Minibinder variants against acyl-CoA thioester hydrolase

Target, acyl-CoA thioester hydrolase: MEYSKIYKVKEEHIDVQGIMDGLYYPFYMEWCRHDYIKEVLGFDFAEEAAKGVHMVLSQYTLKFLRSLKKDDEFTVTCELHADAGGQPRLHFKQSIIMNGKVMTSAVFTGTCVAATGGRPYLPAEMAEKVKDAPKLDIATLK

Starting binder and first reference: SEAVRRRAAYIKDRLLENALRRAREATGGEPEVEAEAEVSPVEDDDPPEEEIEITVTLLTLAWRL

This is the structural model for those sequences.
């Protein structure tokens, strides 16, 4: 089952042309993704940080197709993907959808770094969550 | 079109500025961030208004997932 949340465009996110500023699309996606990470995957950023595990963003790609305007109500989706190349990273595939149309889509790629330093890695419990997830090739975003 | 290219450049600059700001706040130092934008031809049966693709790469790993 695909995870989703419903949002309404906030007035303060509208630009002078009456459409949502492109900066804010990833913010709505982030809010949805953080709920997904806690509610579905069972990870809390503060709890992980207290253990010395920093869940960090390494890259994201946004594809803007259709604009949102004042008072639009839209759905944000969130789906976890495994790395097709087997690197220690996760991909979150997200879309903003309104009236059956994709307004914006995105892939957010994350990993973990230890508070003590070192190379990016994926803790065993996160690797377990992703082991059966669909694979995503970051070079093609498919 | 030129209007779509201007919009792509504007969004890219906004995303880059925000990524640099958040990374500075997280590290207190000079973060390394790259952003690239691409405008594609519209080829859909139900064509979108635009097709702007922007990739932001956070070379300094300090931004919360």
């Amino acid at each position: 089952m695909e995870y989703s949340k419903i949002y309404k465009v906030k007035e303060e996110h509208i630009d002078v042309q009456g459409i949502m500023d492109g900066l804010y699309y990833p913010f709505y996606m982030e809010w949805c993704r953080h709920d997904y990470i806690k509610e579905v995957l069972g990870f809390d950023f503060a709890e992980e940080a207290a253990k010395g595990v920093h869940m960090v963003l390494s890259q994201y790609t946004l594809k803007f197709l259709r604009s949102l305007k004042k008072d639009d109500e839209f759905t944000v989706t969130c789906e976890l993907h495994a790395d097709a190349g087997g690197q220690p990273r996760l991909h979150f595939k997200q879309s903003i959808i309104m009236n059956g149309k994709v307004m914006t889509s995105a892939v957010f790629t994350g990993t973990c770094v230890a508070a003590t330093g070192g190379r990016p890695y994926l803790p065993a419990e996160m690797a377990e969550k992703v082991k059966d997830a669909p694979k995503l090739d970051i070079a093609t975003l498919k | 079109s030129e209007a779509v290219r201007r919009r792509a450049a504007y969004i890219k600059d906004r995303l880059l500025e925000n990524a640099l700001r958040r990374a500075r706040e997280a590290t207190g130092g000079e973060p390394e961030v790259e952003a690239e934008a691409e405008v594609s031809p519209v080829e859909d049966d139900d064509p979108p208004e635009e097709e702007i693709e922007i990739t932001v790469t956070l070379l300094t790993l300090a931004w919360r997932l």

All structures and binding effects described here are computed predictions, not measurements.

1. The binder changes P to D at position 48 and L to R at position 65. The design is expected to be a much weaker binder. Binder P48 rests against target L65 and R66, while the binder's terminal L65 fills a hydrophobic pocket that includes target I37, F45, M55 and F92. Neither replacement holds a lasting contact, and the pose shifts. A charged arginine probably suits that pocket poorly, though this design does not separate the two changes.

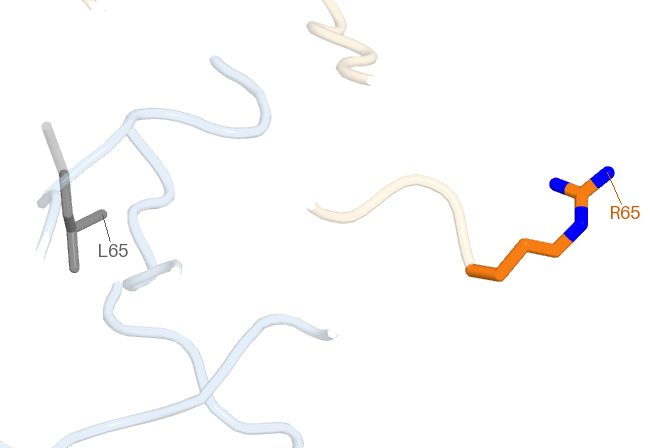
L to R at binder position 65, with the old binder laid onto the new pose, the old side chain gray and the new one orange; target residues, blue in close-ups, are too distant to appear here. Throughout, dashed lines are the polar contacts of just the one model drawn; some don't hold up in repeat predictions, and the text doesn't count them.

2. Changing N to D at position 18 and L to Y at position 58 is predicted to be harmless, and the reference stays. Binder D18 touches target L23 and F27, as asparagine does. Binder Y58 keeps the backbone hydrogen bond to target S58 and reaches target Y60, but binder W63 loses its packing against target L57 and Y60. The gain and losses may offset each other.

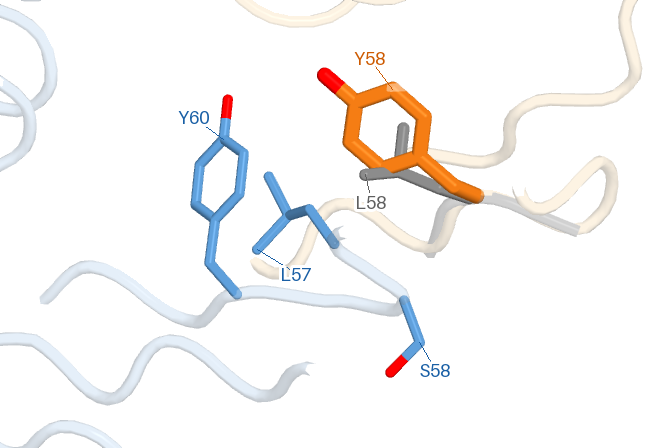
L to Y at binder position 58, beside target L57, S58 and Y60.

3. With I to V at position 52 and T to R at position 57, the design is more likely to bind, by the model, and becomes the reference. Binder V52 keeps isoleucine's backbone hydrogen bond and packing with target F64, and binder position 57 only grazes target S58 and Q59 either way. Binder E53 gains contact with target K63, while binder E49 loses contacts along target L65 to S67. The contacts do not explain the improvement.

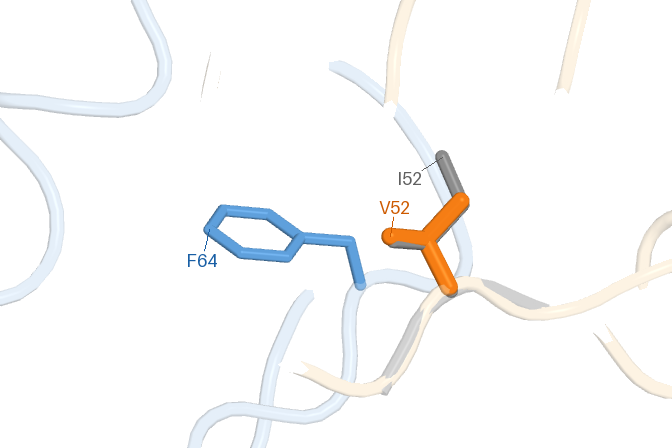
I to V at binder position 52, next to target F64.

4. N to M at position 18 and V to P at position 56 are together predicted to be very harmful. No reliable bound arrangement emerges. In the reference, binder V56 lies against target Y60 and pairs with its backbone. Proline has no amide hydrogen and fits strands badly, so disrupted pairing is a plausible cause, although methionine's part is unresolved.

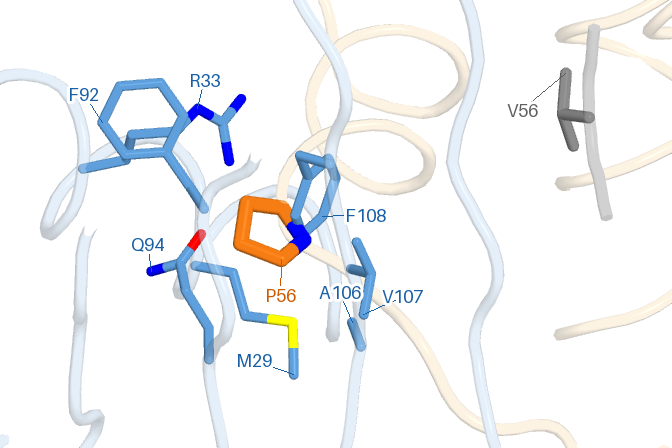
V to P at binder position 56, laid onto the reference pose, with target residues including M29, R33, F92 and F108.

5. A design with N to H at position 18 and L to I at position 65 is expected to be a weaker binder. Binder H18 adds contact with target P26 and a hydrogen bond to target Y60, yet binder I11 and L15 lose touch with target G22 and L23, respectively. Binder I65 stays in the pocket but no longer reaches target I37. Either a displaced helix or a looser pocket fit could be responsible.

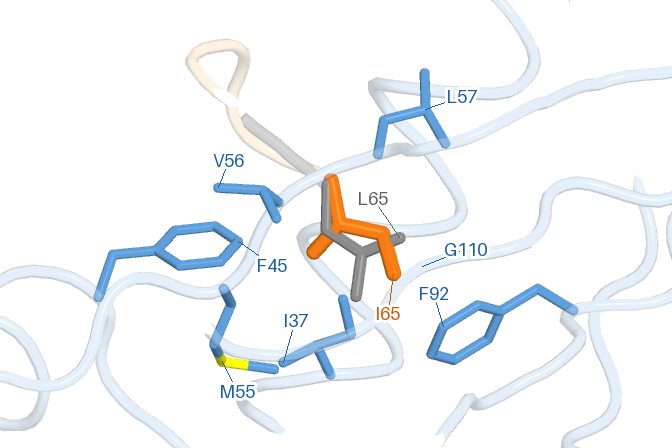
L to I at binder position 65, among target I37, F45, M55, V56, L57, F92 and G110.

6. Changing R to K at position 14 and L to Y at position 65 makes the design less likely to bind, by the model. Binder K14 still touches target L23 but lacks arginine's salt bridge to target D21. Binder Y65 sits outside the pocket, only brushing target G117 and G118, and the binder shifts. Tyrosine may be too bulky for the site, and the missing salt bridge may add to the cost.

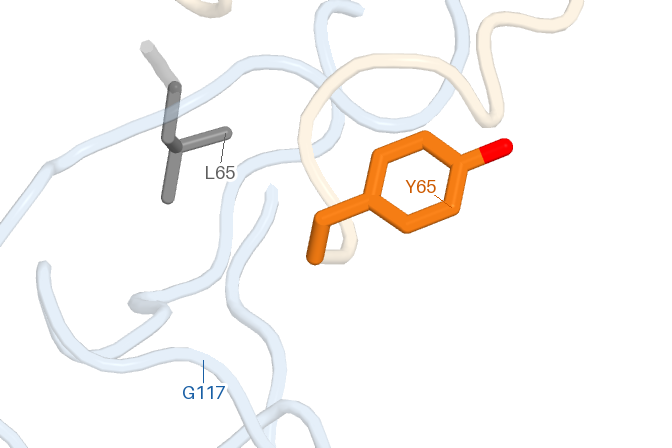
L to Y at binder position 65, near target G117, with the old binder laid onto the new pose.

7. On its own, V to N at position 56 is predicted to be very harmful. The binder can no longer be placed with confidence. Asparagine could in principle keep the backbone bond to target Y60, but it is polar and favors strands less than valine does. This suggests that the position needs a hydrophobic, strand-forming side chain against the target's ring.

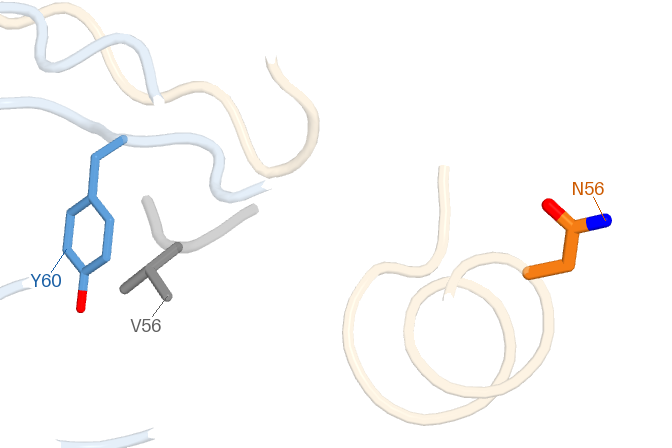
V to N at binder position 56, laid onto the reference pose beside target Y60.

8. With D to S at position 46 and L to I at position 65, the design is about as likely to bind, by the model, and the reference stays. Binder S46 gives up a salt bridge to target K101. Binder I65 loses target R33, I37 and L57 but retains much of the pocket and the backbone bond to target M55. Isoleucine thus seems tolerable, which points to histidine, or the combination, as the difficulty in design 5.

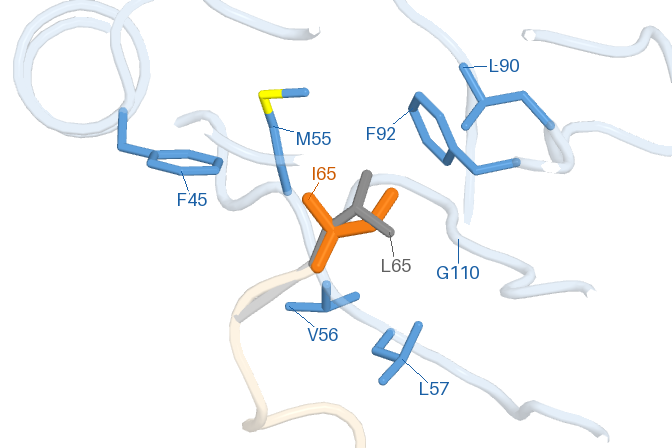
L to I at binder position 65, with target residues including F45, M55, L90 and F92.

9. P to D at position 48, now alone, is predicted to be harmless and is not carried forward. The binder loop loses proline's contacts with target L65 and R66, apparently at little cost. By inference, the large loss in design 1 comes mainly from arginine at binder position 65.

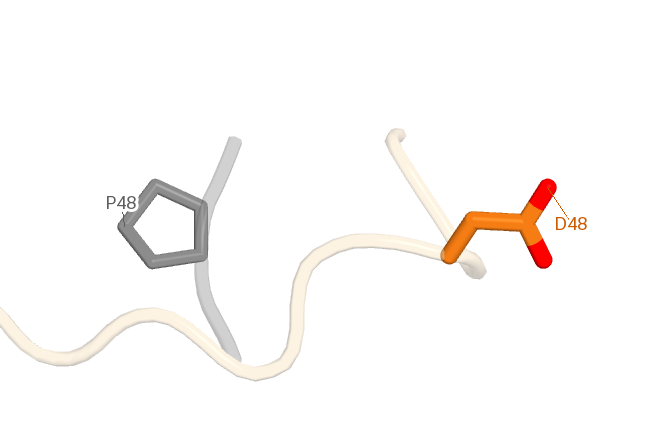
P to D at binder position 48, with the old binder laid onto the new pose and no target residue near enough to draw.

10. Changing L to V at position 61 is expected to give a much weaker binder. Binder L61 nestles against target V56, S58 and V113, whereas valine makes no persistent contact. Both side chains are hydrophobic, so the likely problem is reach: valine is a carbon shorter and seems unable to span the gap from the loop to this patch.

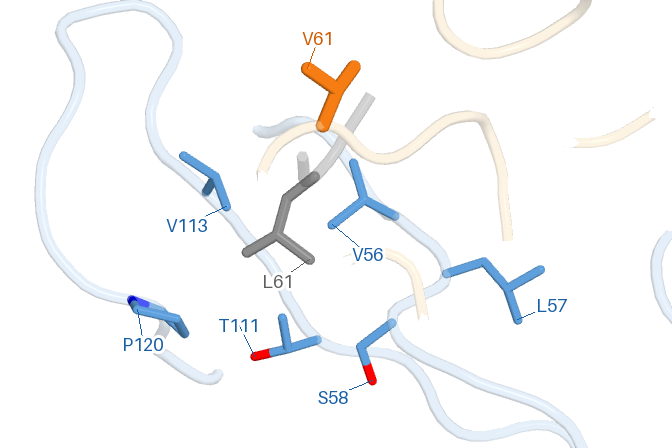
L to V at binder position 61, with target residues including V56, S58, V113 and P120.

11. N to V at position 18 and I to D at position 54 leave the design much less likely to bind, by the model. The prediction yields no dependable complex. In the reference, binder I54 pairs with the backbone of target L62 and leans on target F64. Aspartate would put a charge on that nonpolar surface and could destabilize the strand, though a contribution from position 18 cannot be excluded.

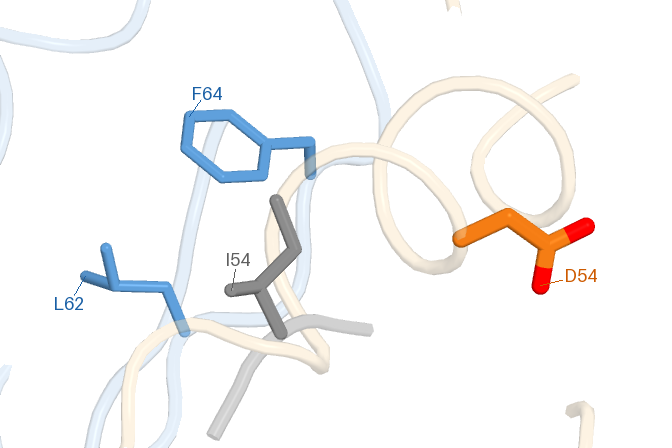
I to D at binder position 54, laid onto the reference pose beside target L62 and F64.

12. The combination of L to E at position 15 and E to N at position 51 is predicted to be very harmful. Binder L15 covers target L23, P26 and L62, of which glutamate keeps only L62, and neighboring binder I11, R14 and N18 also lose contacts. Binder N51 still touches target L65. A charge in the helix's hydrophobic face looks the likelier cause, but it is not tested alone.

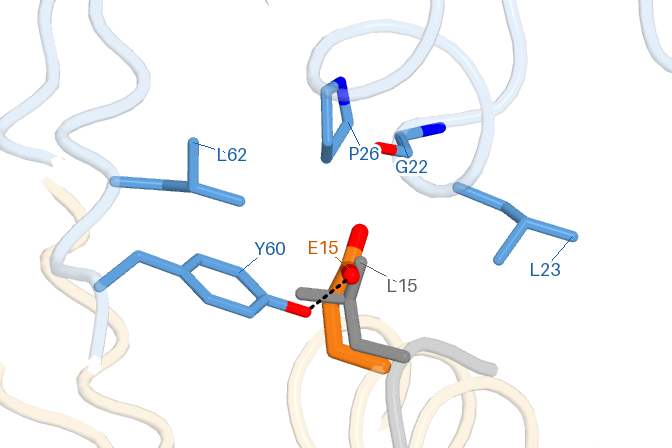
L to E at binder position 15, facing target G22, L23, P26, Y60 and L62.

13. With I to H at position 11 and V to W at position 42, a much weaker binder is expected. Binder H11 retains target F64 but loses target G22, while binder W42 makes fuller contact with target L65 than valine does. Binder L15, E51 and V52 each lose some packing. A polar ring in the helix or added bulk in the loop could be disturbing the fit.

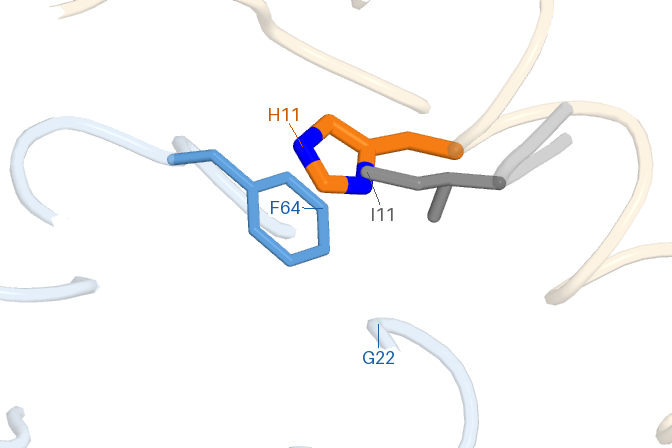
I to H at binder position 11, beside target G22 and F64.

14. R to Y at position 14 and L to T at position 65 make the design much less likely to bind, by the model. Binder Y14 trades the salt bridge to target D21 for contact with target F27. Binder T65 has no stable hold on the target, and the pose moves. Threonine is probably too small and polar for the pocket. As in design 6, the salt bridge and pocket are lost together, so their shares are unknown.

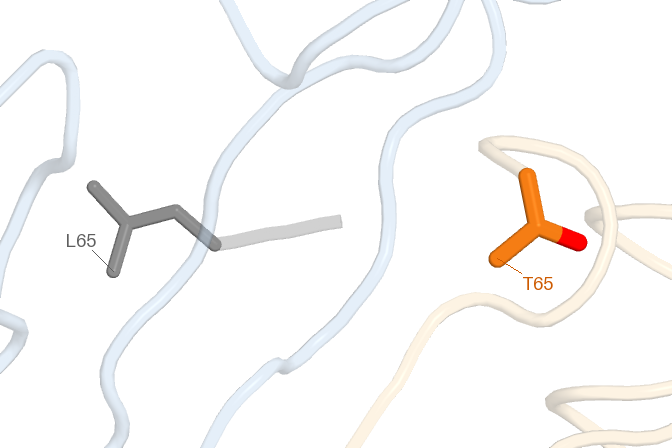
L to T at binder position 65, with the old binder laid onto the new pose and no target residue within drawing range.

15. W to V at position 63 is predicted to be helpful, and this design becomes the reference. Binder V63 keeps the backbone hydrogen bond to target L57 but sheds tryptophan's packing against target L57 and Y60. Binder L61 now reaches target P120. The large ring appears dispensable, and a smaller side chain may let the terminal loop settle more comfortably.

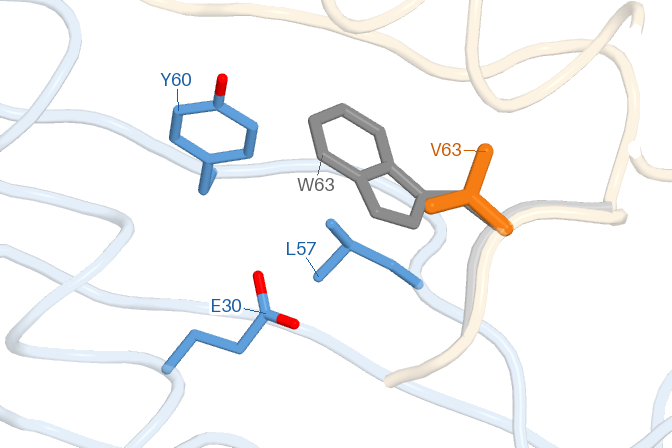
W to V at binder position 63, near target E30, L57 and Y60.

16. Changing V to I at position 56 and L to E at position 58 is expected to give a similarly strong binder, so the reference stays. Binder I56 preserves the backbone bond and packing with target Y60, consistent with a need for a hydrophobic strand former. Binder E58 loses target Y60 but keeps target L57 and S58, including the backbone bond. Together with design 2, this suggests that position 58 is permissive.

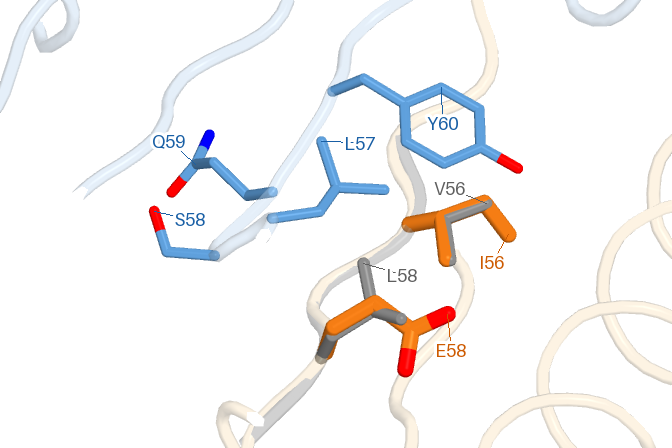
L to E at binder position 58 and V to I at position 56, along target L57, S58, Q59 and Y60.

17. With L to Y at position 16 and P to A at position 47, the design is more likely to bind, by the model, and becomes the reference. Binder position 16 has no sustained target contact before or after. Binder A47 now meets target L65, as do binder V42 and P48, while binder E51 loses that contact. Removing proline may let the loop close around the target's leucine, but an indirect effect of tyrosine remains possible.

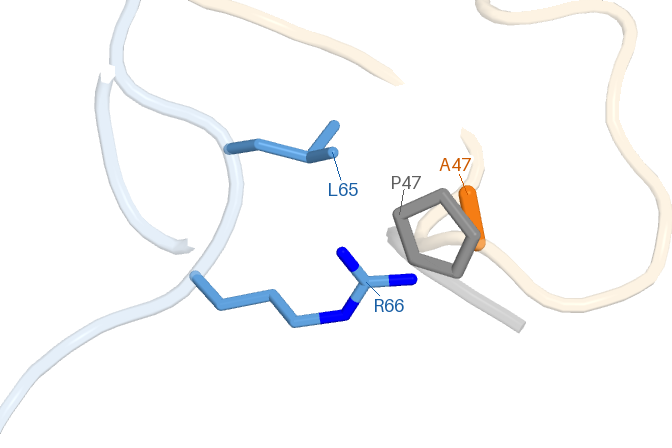
P to A at binder position 47, beside target L65 and R66.

Design 17 is the best overall and is expected to be a much stronger binder than the start. It carries L to Y at position 16, P to A at 47, I to V at 52, T to R at 57 and W to V at 63.

Final binder: SEAVRRRAAYIKDRLYENALRRAREATGGEPEVEAEAEVSPVEDDDAPEEEVEITVRLLTLAVRL

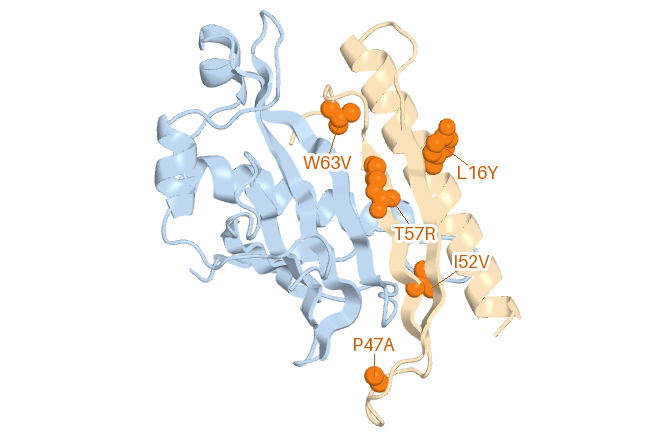
The final complex, with the target pale blue, the binder pale orange and side chains that differ from the start as orange spheres.

The predictions favor a binder strand whose positions 52, 54, 56 and 58 pair with the backbone of target F64, L62, Y60 and S58. Valine or isoleucine suits binder positions 52 and 56, isoleucine suits 54, and 58 accepts varied side chains. Asparagine at 56 is best avoided, as probably are proline there and aspartate at 54.

In the binder's terminal loop, the predictions favor leucine's reach at position 61, valine over tryptophan at 63, and leucine at 65 for the pocket around target F45, M55 and F92. Isoleucine can occupy that pocket, whereas arginine, tyrosine and threonine all leave it.

On the binder helix, the evidence comes only from paired changes. It favors hydrophobic I11 and L15 against the patch around target G22, L23, L62 and F64, and binder R14 opposite target D21. Designs that make this face more polar at 11 or 15, or drop the salt bridge, are predicted to bind less well. The contacts made by binder D46 and P48 appear dispensable.